# Antibody Fv variants against an Aminiphilus (2Fe-2S)-binding protein

The target is a (2Fe-2S)-binding protein from Aminiphilus.

Target sequence: MEHNRDDEGEEHMDWEKASQQTVVCAATGTTKRDVVRAIAQGAETVADVAAATGACGECCAENLQGILDVYLTALRVMRSGCG

Starting Fv, numbered sequentially along each chain: VH: QVQLQQSGPGLVKPSGTLSLTCAVSGASSNRWYILSWVRQSPGRGLEWIGGINSNGHIHYSPSLKSRVTMSVDQPKNQFSLHLTSVTAADTAVYYCARMSISSTYWGQGTLVTVSS VL: DIQLTQSPSSLSVSVGDRVTITCRASQAIYQLLAWYQQKPGKAPKLLLYAGDILTSGVPSRFSGSGSGTDFTLTISSLQPEDFATYYCQHLFSQVFFGGGTKVEIK

Here is the predicted structure of the unmutated complex.
Amino acid sequence: MEHNRDDEGEEHMDWEKASQQTVVCAATGTTKRDVVRAIAQGAETVADVAAATGACGECCAENLQGILDVYLTALRVMRSGCG
Amino acid sequence: QVQLQQSGPGLVKPSGTLSLTCAVSGASSNRWYILSWVRQSPGRGLEWIGGINSNGHIHYSPSLKSRVTMSVDQPKNQFSLHLTSVTAADTAVYYCARMSISSTYWGQGTLVTVSS
Amino acid sequence: DIQLTQSPSSLSVSVGDRVTITCRASQAIYQLLAWYQQKPGKAPKLLLYAGDILTSGVPSRFSGSGSGTDFTLTISSLQPEDFATYYCQHLFSQVFFGGGTKVEIK
Repeated sequence: MEHNRDDEGEEHMDWEKASQQTVVCAATGTTKRDVVRAIAQGAETVADVAAATGACGECCAENLQGILDVYLTALRVMRSGCG
Repeated sequence: QVQLQQSGPGLVKPSGTLSLTCAVSGASSNRWYILSWVRQSPGRGLEWIGGINSNGHIHYSPSLKSRVTMSVDQPKNQFSLHLTSVTAADTAVYYCARMSISSTYWGQGTLVTVSS
Repeated sequence: DIQLTQSPSSLSVSVGDRVTITCRASQAIYQLLAWYQQKPGKAPKLLLYAGDILTSGVPSRFSGSGSGTDFTLTISSLQPEDFATYYCQHLFSQVFFGGGTKVEIK
């Protein structure tokens, strides 16, 4: 079952390459672009993304977290330092 | 909204130190930013000099790092650029900026001329 | 260090033309690419961020595309106010700018 390959965590590369128009929360129609915009504006958690986009934080949490994981790595480098 | 106001002399003698200050006012929802200095020689492209991230960590352009220092004065909400041992090649318009992924706010620009 | 290579370095075009400017990163940058417009004597203005997201107030004739290392800015029908120099930028622990593309009247 291909969903068991999801446990390999490699799906973060899939989110990097996914189209910005990809629907990532079917319940609300939220797209990857909506999530990336929220992250670019400061969202760091699924709850932050849900608040900013209207996405369903419970039923779409896996996809939202997957996108967050890809982009939070980049944000950590931007924030690097003793802070 | 964020506003940046630059101050500092526009004429510097060769071998001297270029010193500029940028005062930041206003509020932004973006917590992740870099307070940057960028310069542009006449007819040329944009050159990033260095920046102070929102956690206080400082990065300098490798090409300038031996001559540049930056600092922040948190009580005054200001950050400064010092570029030492200047030559005519350092003549440029200097901009301060508050940069994030989704927004950038620029100072008004200061033409600094290196001349006797 | 990441290098951003813009092409072309200049364009001579007419009002109404479709304009395409490219930016290539020396390594993958996670769609964290911005486009700036700069007119003579003024600070640059952020047009797009994260590859294809328009900044508030930017006309819809501006669009972006690309991911990984290859990115494109498109102006679908050039207007008189669009004659300017355009820069790509990647914001990371350091800031990287492309060399710029001057779009000027034919």

All structures and binding effects described here are computed, and none has been measured.

## Heavy-chain Asn30 to Asp and Ile101 to Met

Heavy-chain Asn30 rests against target Gln41, and Ile101 against target Ala40 and Leu75. The prediction for these swaps: a better binder, which becomes the baseline.

Asp30 has no stable contact, Met101 keeps both partners, and heavy-chain Arg31 reaches target Glu44. Flexible methionine may fit the nonpolar patch better, though neither swap is isolated.

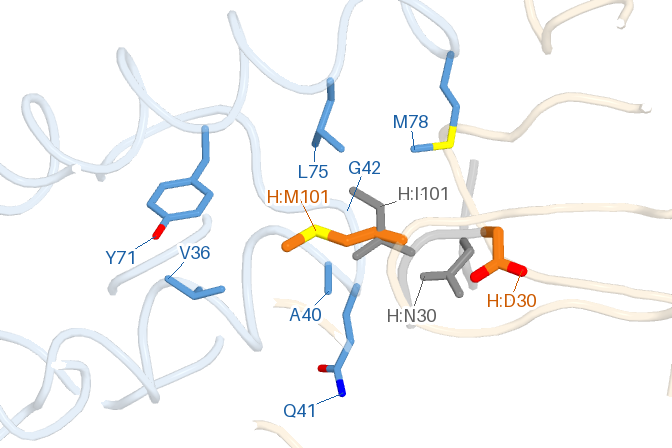
Heavy-chain Ile101 to Met and Asn30 to Asp (old gray, new orange) near target Ala40, Gln41 and Leu75 (blue). Here and below, any dashes link polar atoms that lie close in one sampled model; only those that persist from model to model count as bonds in the text.

## Heavy-chain Ser102 to Thr; light-chain Ser93 to Tyr

These serines graze target Ala40 and Val77, respectively. With both swaps, predicted affinity decreases relative to the baseline.

Thr102 meets target Ala40 and Tyr93 reaches target Gly81 and Gly83, but the binder shifts. Losing heavy-chain contacts with target Val77 and Met78 may outweigh these additions.

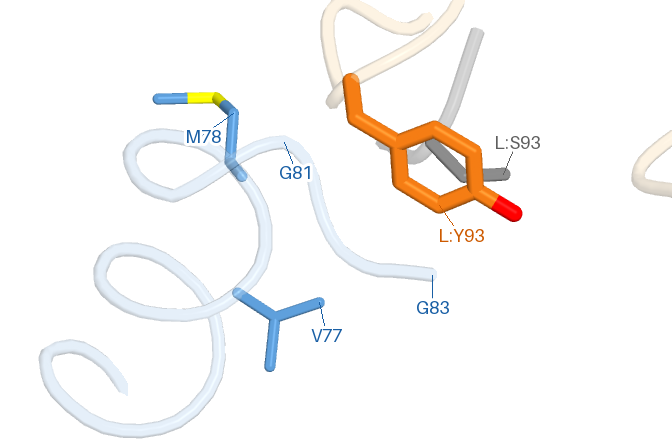
Light-chain Ser93 to Tyr near target Gly81 and Gly83, with the old binder superimposed.

## Heavy-chain Asn53 to Gln; light-chain Tyr30 to Leu

Asn53 hydrogen-bonds to target Val77 and Ser80 and touches Met78; Tyr30 contacts target Glu16, Val70, Tyr71 and Ala74. The predicted outcome is a loss of binding.

Gln53 keeps only target Met78, and Leu30 only target Glu16 and Val70. The longer glutamine may misplace its amide for hydrogen bonding.

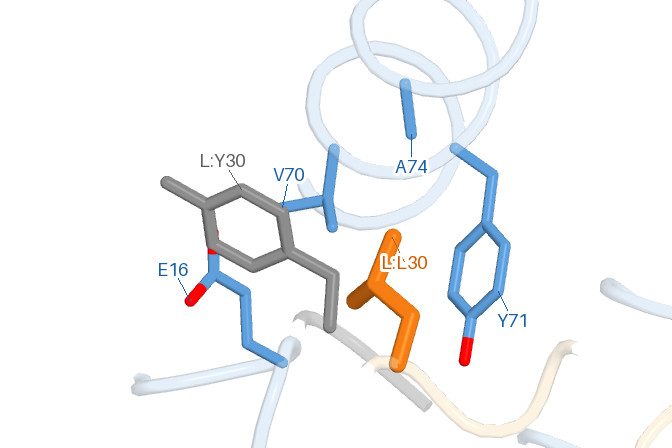
Light-chain Tyr30 to Leu near target Glu16 and Val70.

## Heavy-chain Arg31 to Asn and Ser102 to Lys; light-chain Tyr30 to Met

Arg31 hydrogen-bonds to target Gly42 and forms a salt bridge with Glu44. Ser102 skims target Ala40, while Tyr30 lies across target Glu16, Val70 and Ala74. Against the target, these swaps make for a much worse predicted binder.

Met30 preserves the tyrosine's contacts and Lys102 makes little contact, but Asn31 disengages and the pose moves. Loss of the arginine is a plausible cause.

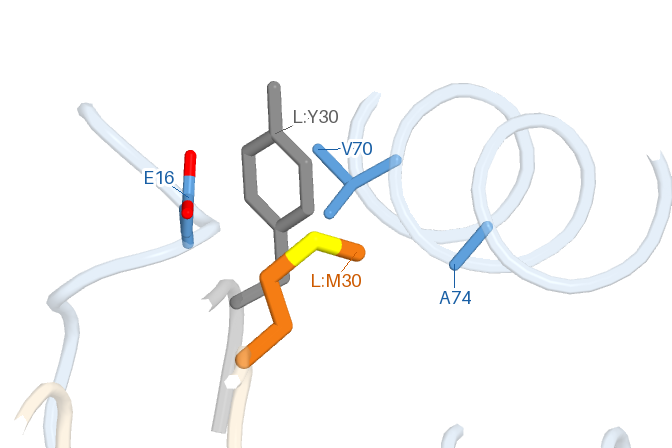
Light-chain Tyr30 to Met beside target Glu16, Val70 and Ala74.

## Light-chain Gln31 to Asn and Asp52 to Ala

Gln31 hydrogen-bonds to target Ala18 and Lys32; Asp52 bonds to target Gln20 and pairs with Arg33. The computed result: a worse binder.

Asn31 turns to target Glu16, Ala52 only brushes target Gln20, and the binder shifts. Removing both sets of polar links together may unsettle it.

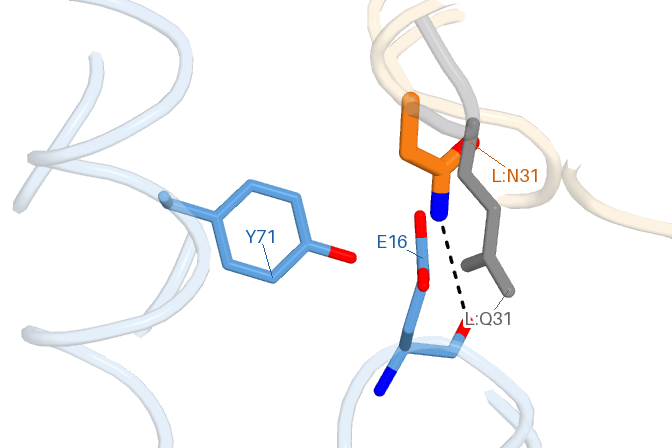
Light-chain Gln31 to Asn near target Glu16 and Tyr71, with the old binder superimposed.

## Heavy-chain Arg31 to Ser; light-chain Ala50 to Val

Arg31 engages target Gly42 and Glu44, and the Ala50 backbone bonds to target Gln20. In this variant, modelled affinity falls far below the baseline.

Val50 keeps its bond and adds target Val36, whereas Ser31 merely grazes target Arg79 in a shifted pose. A short, neutral residue again seems a poor substitute for this arginine.

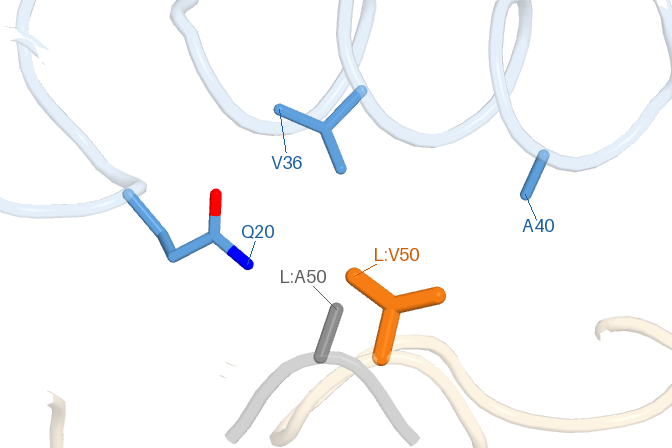
Light-chain Ala50 to Val near target Gln20 and Val36.

## Heavy-chain Asn53 to Gly; light-chain Leu32 to Asn and Phe92 to Leu

Asn53 bonds to target Val77 and Ser80. Leu32 sits against target Tyr71, Ala74 and Leu75, and Phe92 contacts target Ala74, Arg76 and Val77. The predicted outcome is a large loss of binding.

Gly53 and Asn32 have no lasting contacts, and Leu92 retains only target Ala74. Lost hydrogen bonds and lost nonpolar packing probably both contribute.

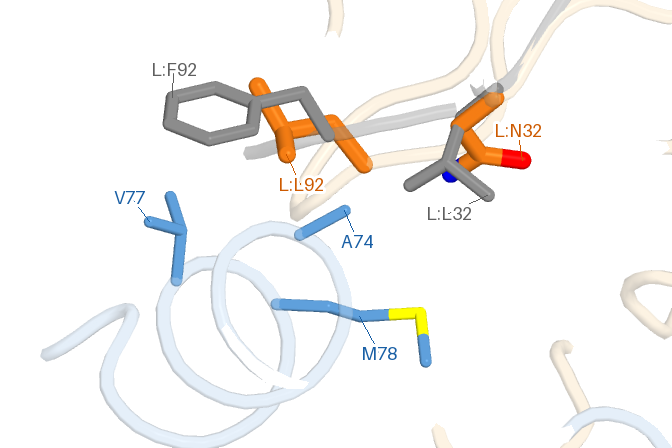
Light-chain Phe92 to Leu and Leu32 to Asn near target Ala74, Val77 and Met78, with the old binder superimposed.

## Light-chain Tyr30 to Thr and Ser93 to Asn

Tyr30 covers target Glu16, Val70 and Ala74, while Ser93 skims target Val77. These swaps make for an essentially unchanged binder in the prediction, and the baseline stays.

The pose shifts, with Thr30 touching only target Ala74 and Asn93 reaching target Gly81. The tyrosine ring may be dispensable, or new contacts elsewhere may compensate.

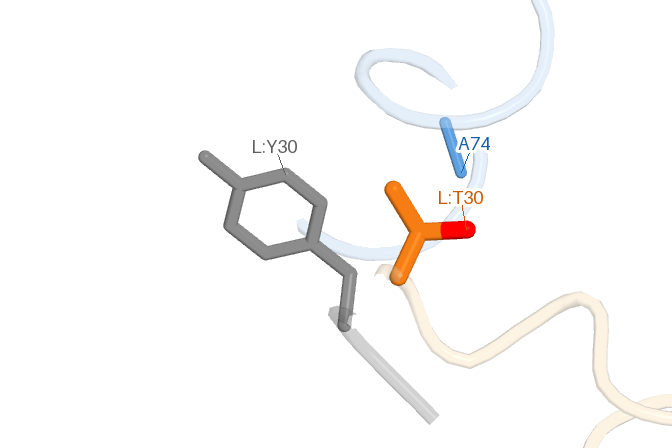
Light-chain Tyr30 to Thr beside target Ala74, with the old binder superimposed.

## Heavy-chain Trp32 to Ala; light-chain Tyr30 to Ser and Phe92 to Gly

Trp32 spans target Ile39, Gly42, Glu44, Leu72, Leu75 and Arg79. Tyr30 and Phe92 both touch target Ala74 and nearby helix residues. The prediction for removing all three aromatics: a better binder, and the new baseline.

Ala32 keeps target Leu75 and Arg79, Ser30 and Gly92 make only glancing contact, and light-chain Gln31 gains target Glu16 and Tyr71. Reduced crowding is possible, but the contacts alone do not explain the gain.

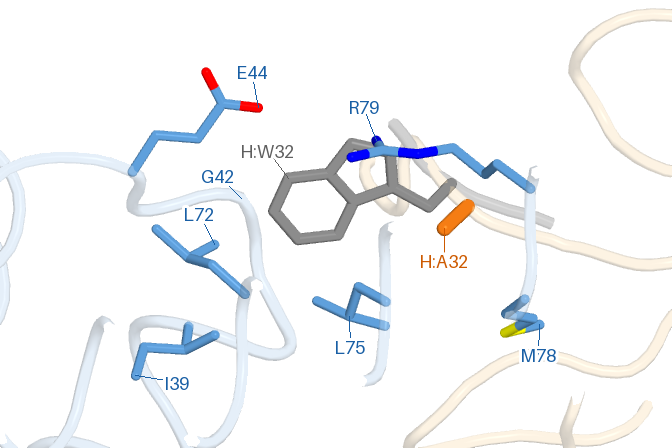
Heavy-chain Trp32 to Ala near target Glu44, Leu75 and Arg79.

## Heavy-chain His59 to Asp; light-chain Tyr49 to Lys

His59 lightly touches target Gly81, and the framework residue Tyr49 brushes target Arg37 and Ala40. With these swaps, predicted affinity drops sharply relative to the baseline.

Lys49 bonds to the target Ala40 backbone, Asp59 disengages, and the binder docks differently. Either new charge may be poorly accommodated, for instance lysine near target Arg37.

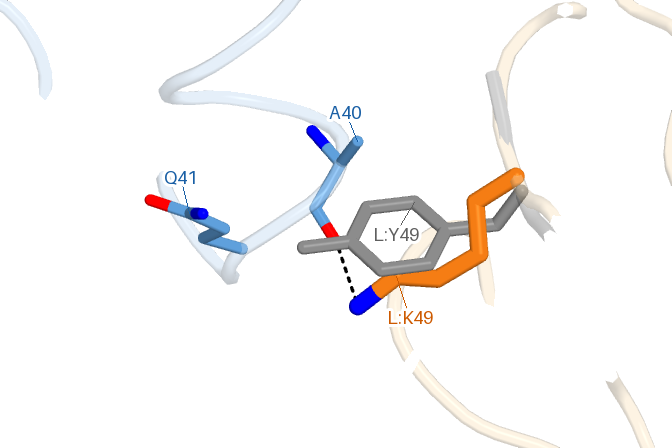
Light-chain Tyr49 to Lys near target Ala40 and Gln41, with the old binder superimposed.

## Heavy-chain Ser102 to Asp; light-chain Asp52 to Ala

Ser102 grazes target Ala40 and Gln41. Asp52 now touches only target Gln20, without its earlier salt bridge. The outcome is a predicted gain in binding, and both swaps enter the baseline.

Asp102 rests on target Ala40 and hydrogen-bonds to Gln41, whose amide suits a carboxylate partner. Ala52 keeps target Gln20. The new bond may drive the gain, with the alanine costing little once the salt bridge is gone.

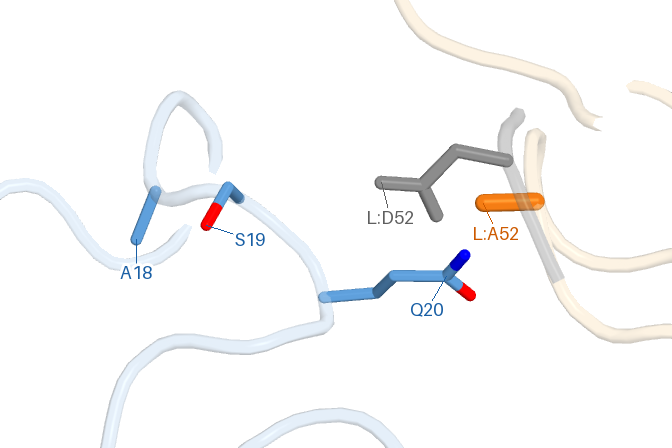
Light-chain Asp52 to Ala beside target Gln20.

## Heavy-chain Ala32 to Trp; light-chain Leu32 to Tyr

Ala32 touches target Met78 and Arg79, and Leu32 touches target Ala74 and Leu75. Enlarging both makes for a much worse predicted binder.

Trp32 adds target Leu75, while Tyr32 trades that residue for target Tyr71. Heavy-chain Ile34 loses target Met78. The rings may be too bulky for close seating against this helix.

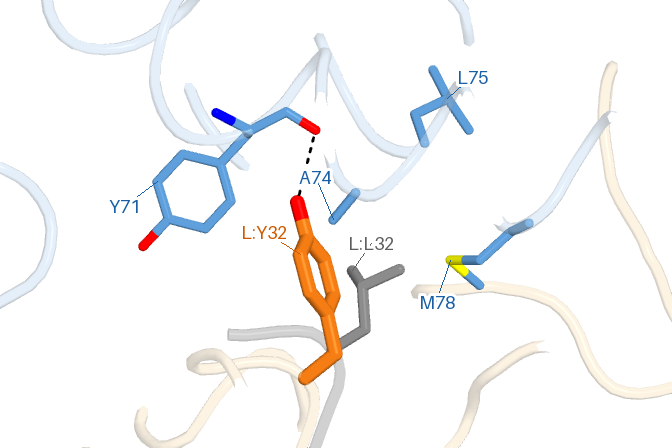
Light-chain Leu32 to Tyr near target Tyr71, Ala74 and Leu75.

## Heavy-chain Ser54 to Asn and Ser100 to Thr

Ser54 shares a backbone hydrogen bond with target Arg79, and Ser100 skims target Met78. The computed result: no real change in binding, so the baseline stands.

Both replacements keep these contacts, probably because a backbone bond depends little on the side chain.

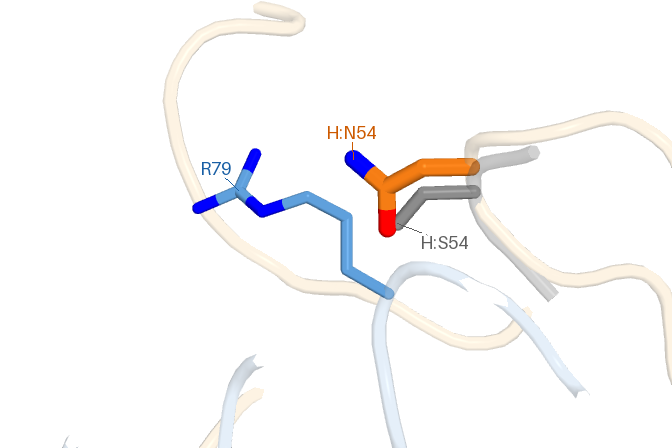
Heavy-chain Ser54 to Asn beside target Arg79.

## Heavy-chain Ser54 to Thr; light-chain Tyr49 to Phe

Ser54 bonds to target Arg79, and Tyr49 now rests on target Ala40. This variant's predicted affinity roughly matches the baseline, which is retained.

Thr54 preserves the backbone bond, while Phe49 touches target Ala40 more lightly. The tyrosine hydroxyl appears to matter little.

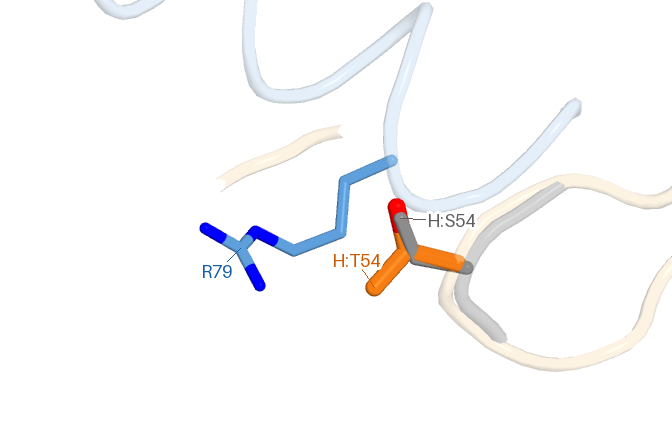
Heavy-chain Ser54 to Thr beside target Arg79.

## Light-chain Leu32 to Arg and Gly92 to Ala

Leu32 lies against target Ala74 and Leu75, and Gly92 brushes target Val77 and Met78. The modelled outcome is a large loss of binding.

Both new residues make only faint contact, and heavy-chain Ser54 and Asn55 lose their backbone bonds to target Arg79. A charged side chain probably suits the leucine's nonpolar site poorly.

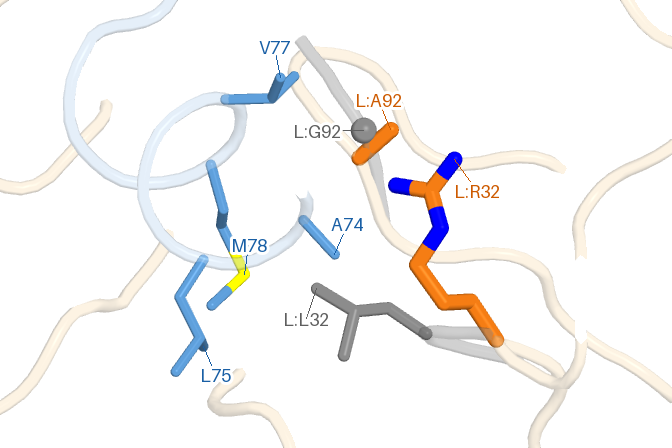
Light-chain Leu32 to Arg and Gly92 to Ala near target Ala74, Leu75 and Met78.

## Heavy-chain His57 to Asn; light-chain Gln31 to Leu and Ser93 to Pro

His57 and Ser93 touch target Gly81, while Gln31 meets target Glu16 and Tyr71. Together, the swaps make for a worse predicted binder.

Asn57 bonds to target Ser80, Leu31 adds target Val70, and Pro93 adds target Val77. However, heavy-chain Ser54 loses target Arg79, which may cost more than these contacts supply.

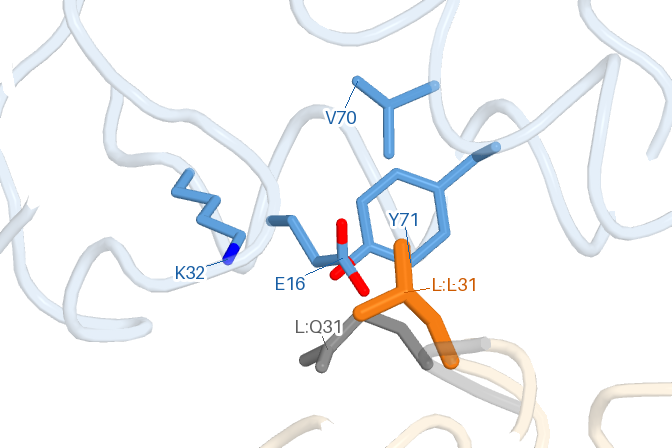
Light-chain Gln31 to Leu near target Glu16, Val70 and Tyr71.

## Heavy-chain Asn55 to Tyr; light-chain Leu32 to Tyr and Tyr49 to Phe

Asn55 bonds to the target Arg79 backbone and touches Ser80. Leu32 contacts target Ala74 and Leu75, and Tyr49 target Ala40. The prediction for these swaps: a much worse binder.

Tyr55 still touches target Arg79, but both it and heavy-chain Ser54 lack the backbone bond. Tyr32 exchanges target Leu75 for Val77, and Phe49 makes slight contact. Since Phe49 appeared tolerated earlier, the new tyrosines are the likelier cause.

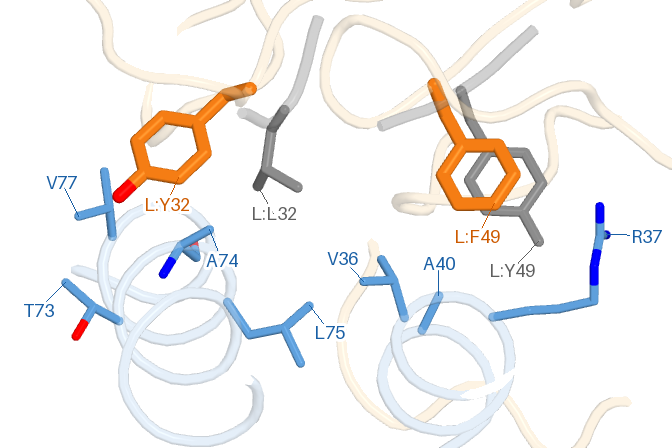
Light-chain Leu32 to Tyr and Tyr49 to Phe near target Ala40, Ala74 and Val77.

## The resulting design and the target's preferences

The best design carries heavy-chain Asn30 to Asp, Trp32 to Ala, Ile101 to Met and Ser102 to Asp, with light-chain Tyr30 to Ser, Asp52 to Ala and Phe92 to Gly. It is predicted to bind far better than the start, with a confidently modelled interface.

Final Fv: VH: QVQLQQSGPGLVKPSGTLSLTCAVSGASSDRAYILSWVRQSPGRGLEWIGGINSNGHIHYSPSLKSRVTMSVDQPKNQFSLHLTSVTAADTAVYYCARMSMDSTYWGQGTLVTVSS VL: DIQLTQSPSSLSVSVGDRVTITCRASQAISQLLAWYQQKPGKAPKLLLYAGAILTSGVPSRFSGSGSGTDFTLTISSLQPEDFATYYCQHLGSQVFFGGGTKVEIK

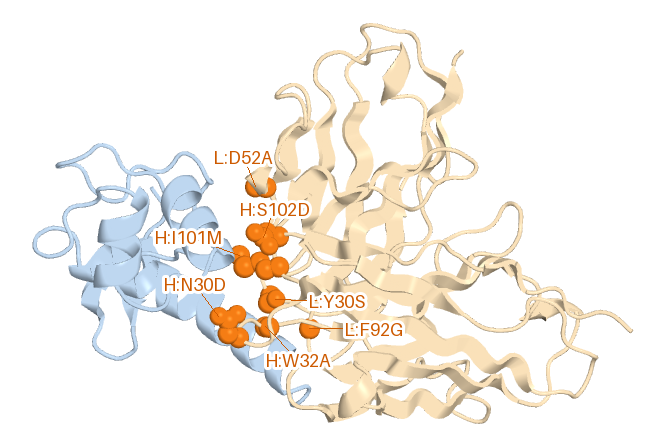
The final complex, with the target pale blue, the binder pale orange and changed side chains as orange spheres.

Because every variant combines swaps, preferences at single positions are inferences. The predictions favor medium-sized nonpolar side chains along the target helix from Tyr71 to Met78: light-chain Leu32 and Leu91, and heavy-chain Ile34 and Met101. They also favor compact polar residues at heavy-chain 53 to 55, which bond to the target backbone at Met78 and Arg79. Near target Gln41, they favor heavy-chain Arg31 and a hydrogen-bond acceptor such as Asp102. Small residues do well together at heavy-chain 32 and light-chain 30 and 92.

The predictions disfavor polar, charged or aromatic replacements for light-chain Leu32, shortening heavy-chain Arg31, and introducing charges at heavy-chain 59 and light-chain 49 together. Extra contacts are not expected to help when they come at the cost of the backbone bonds to target Arg79.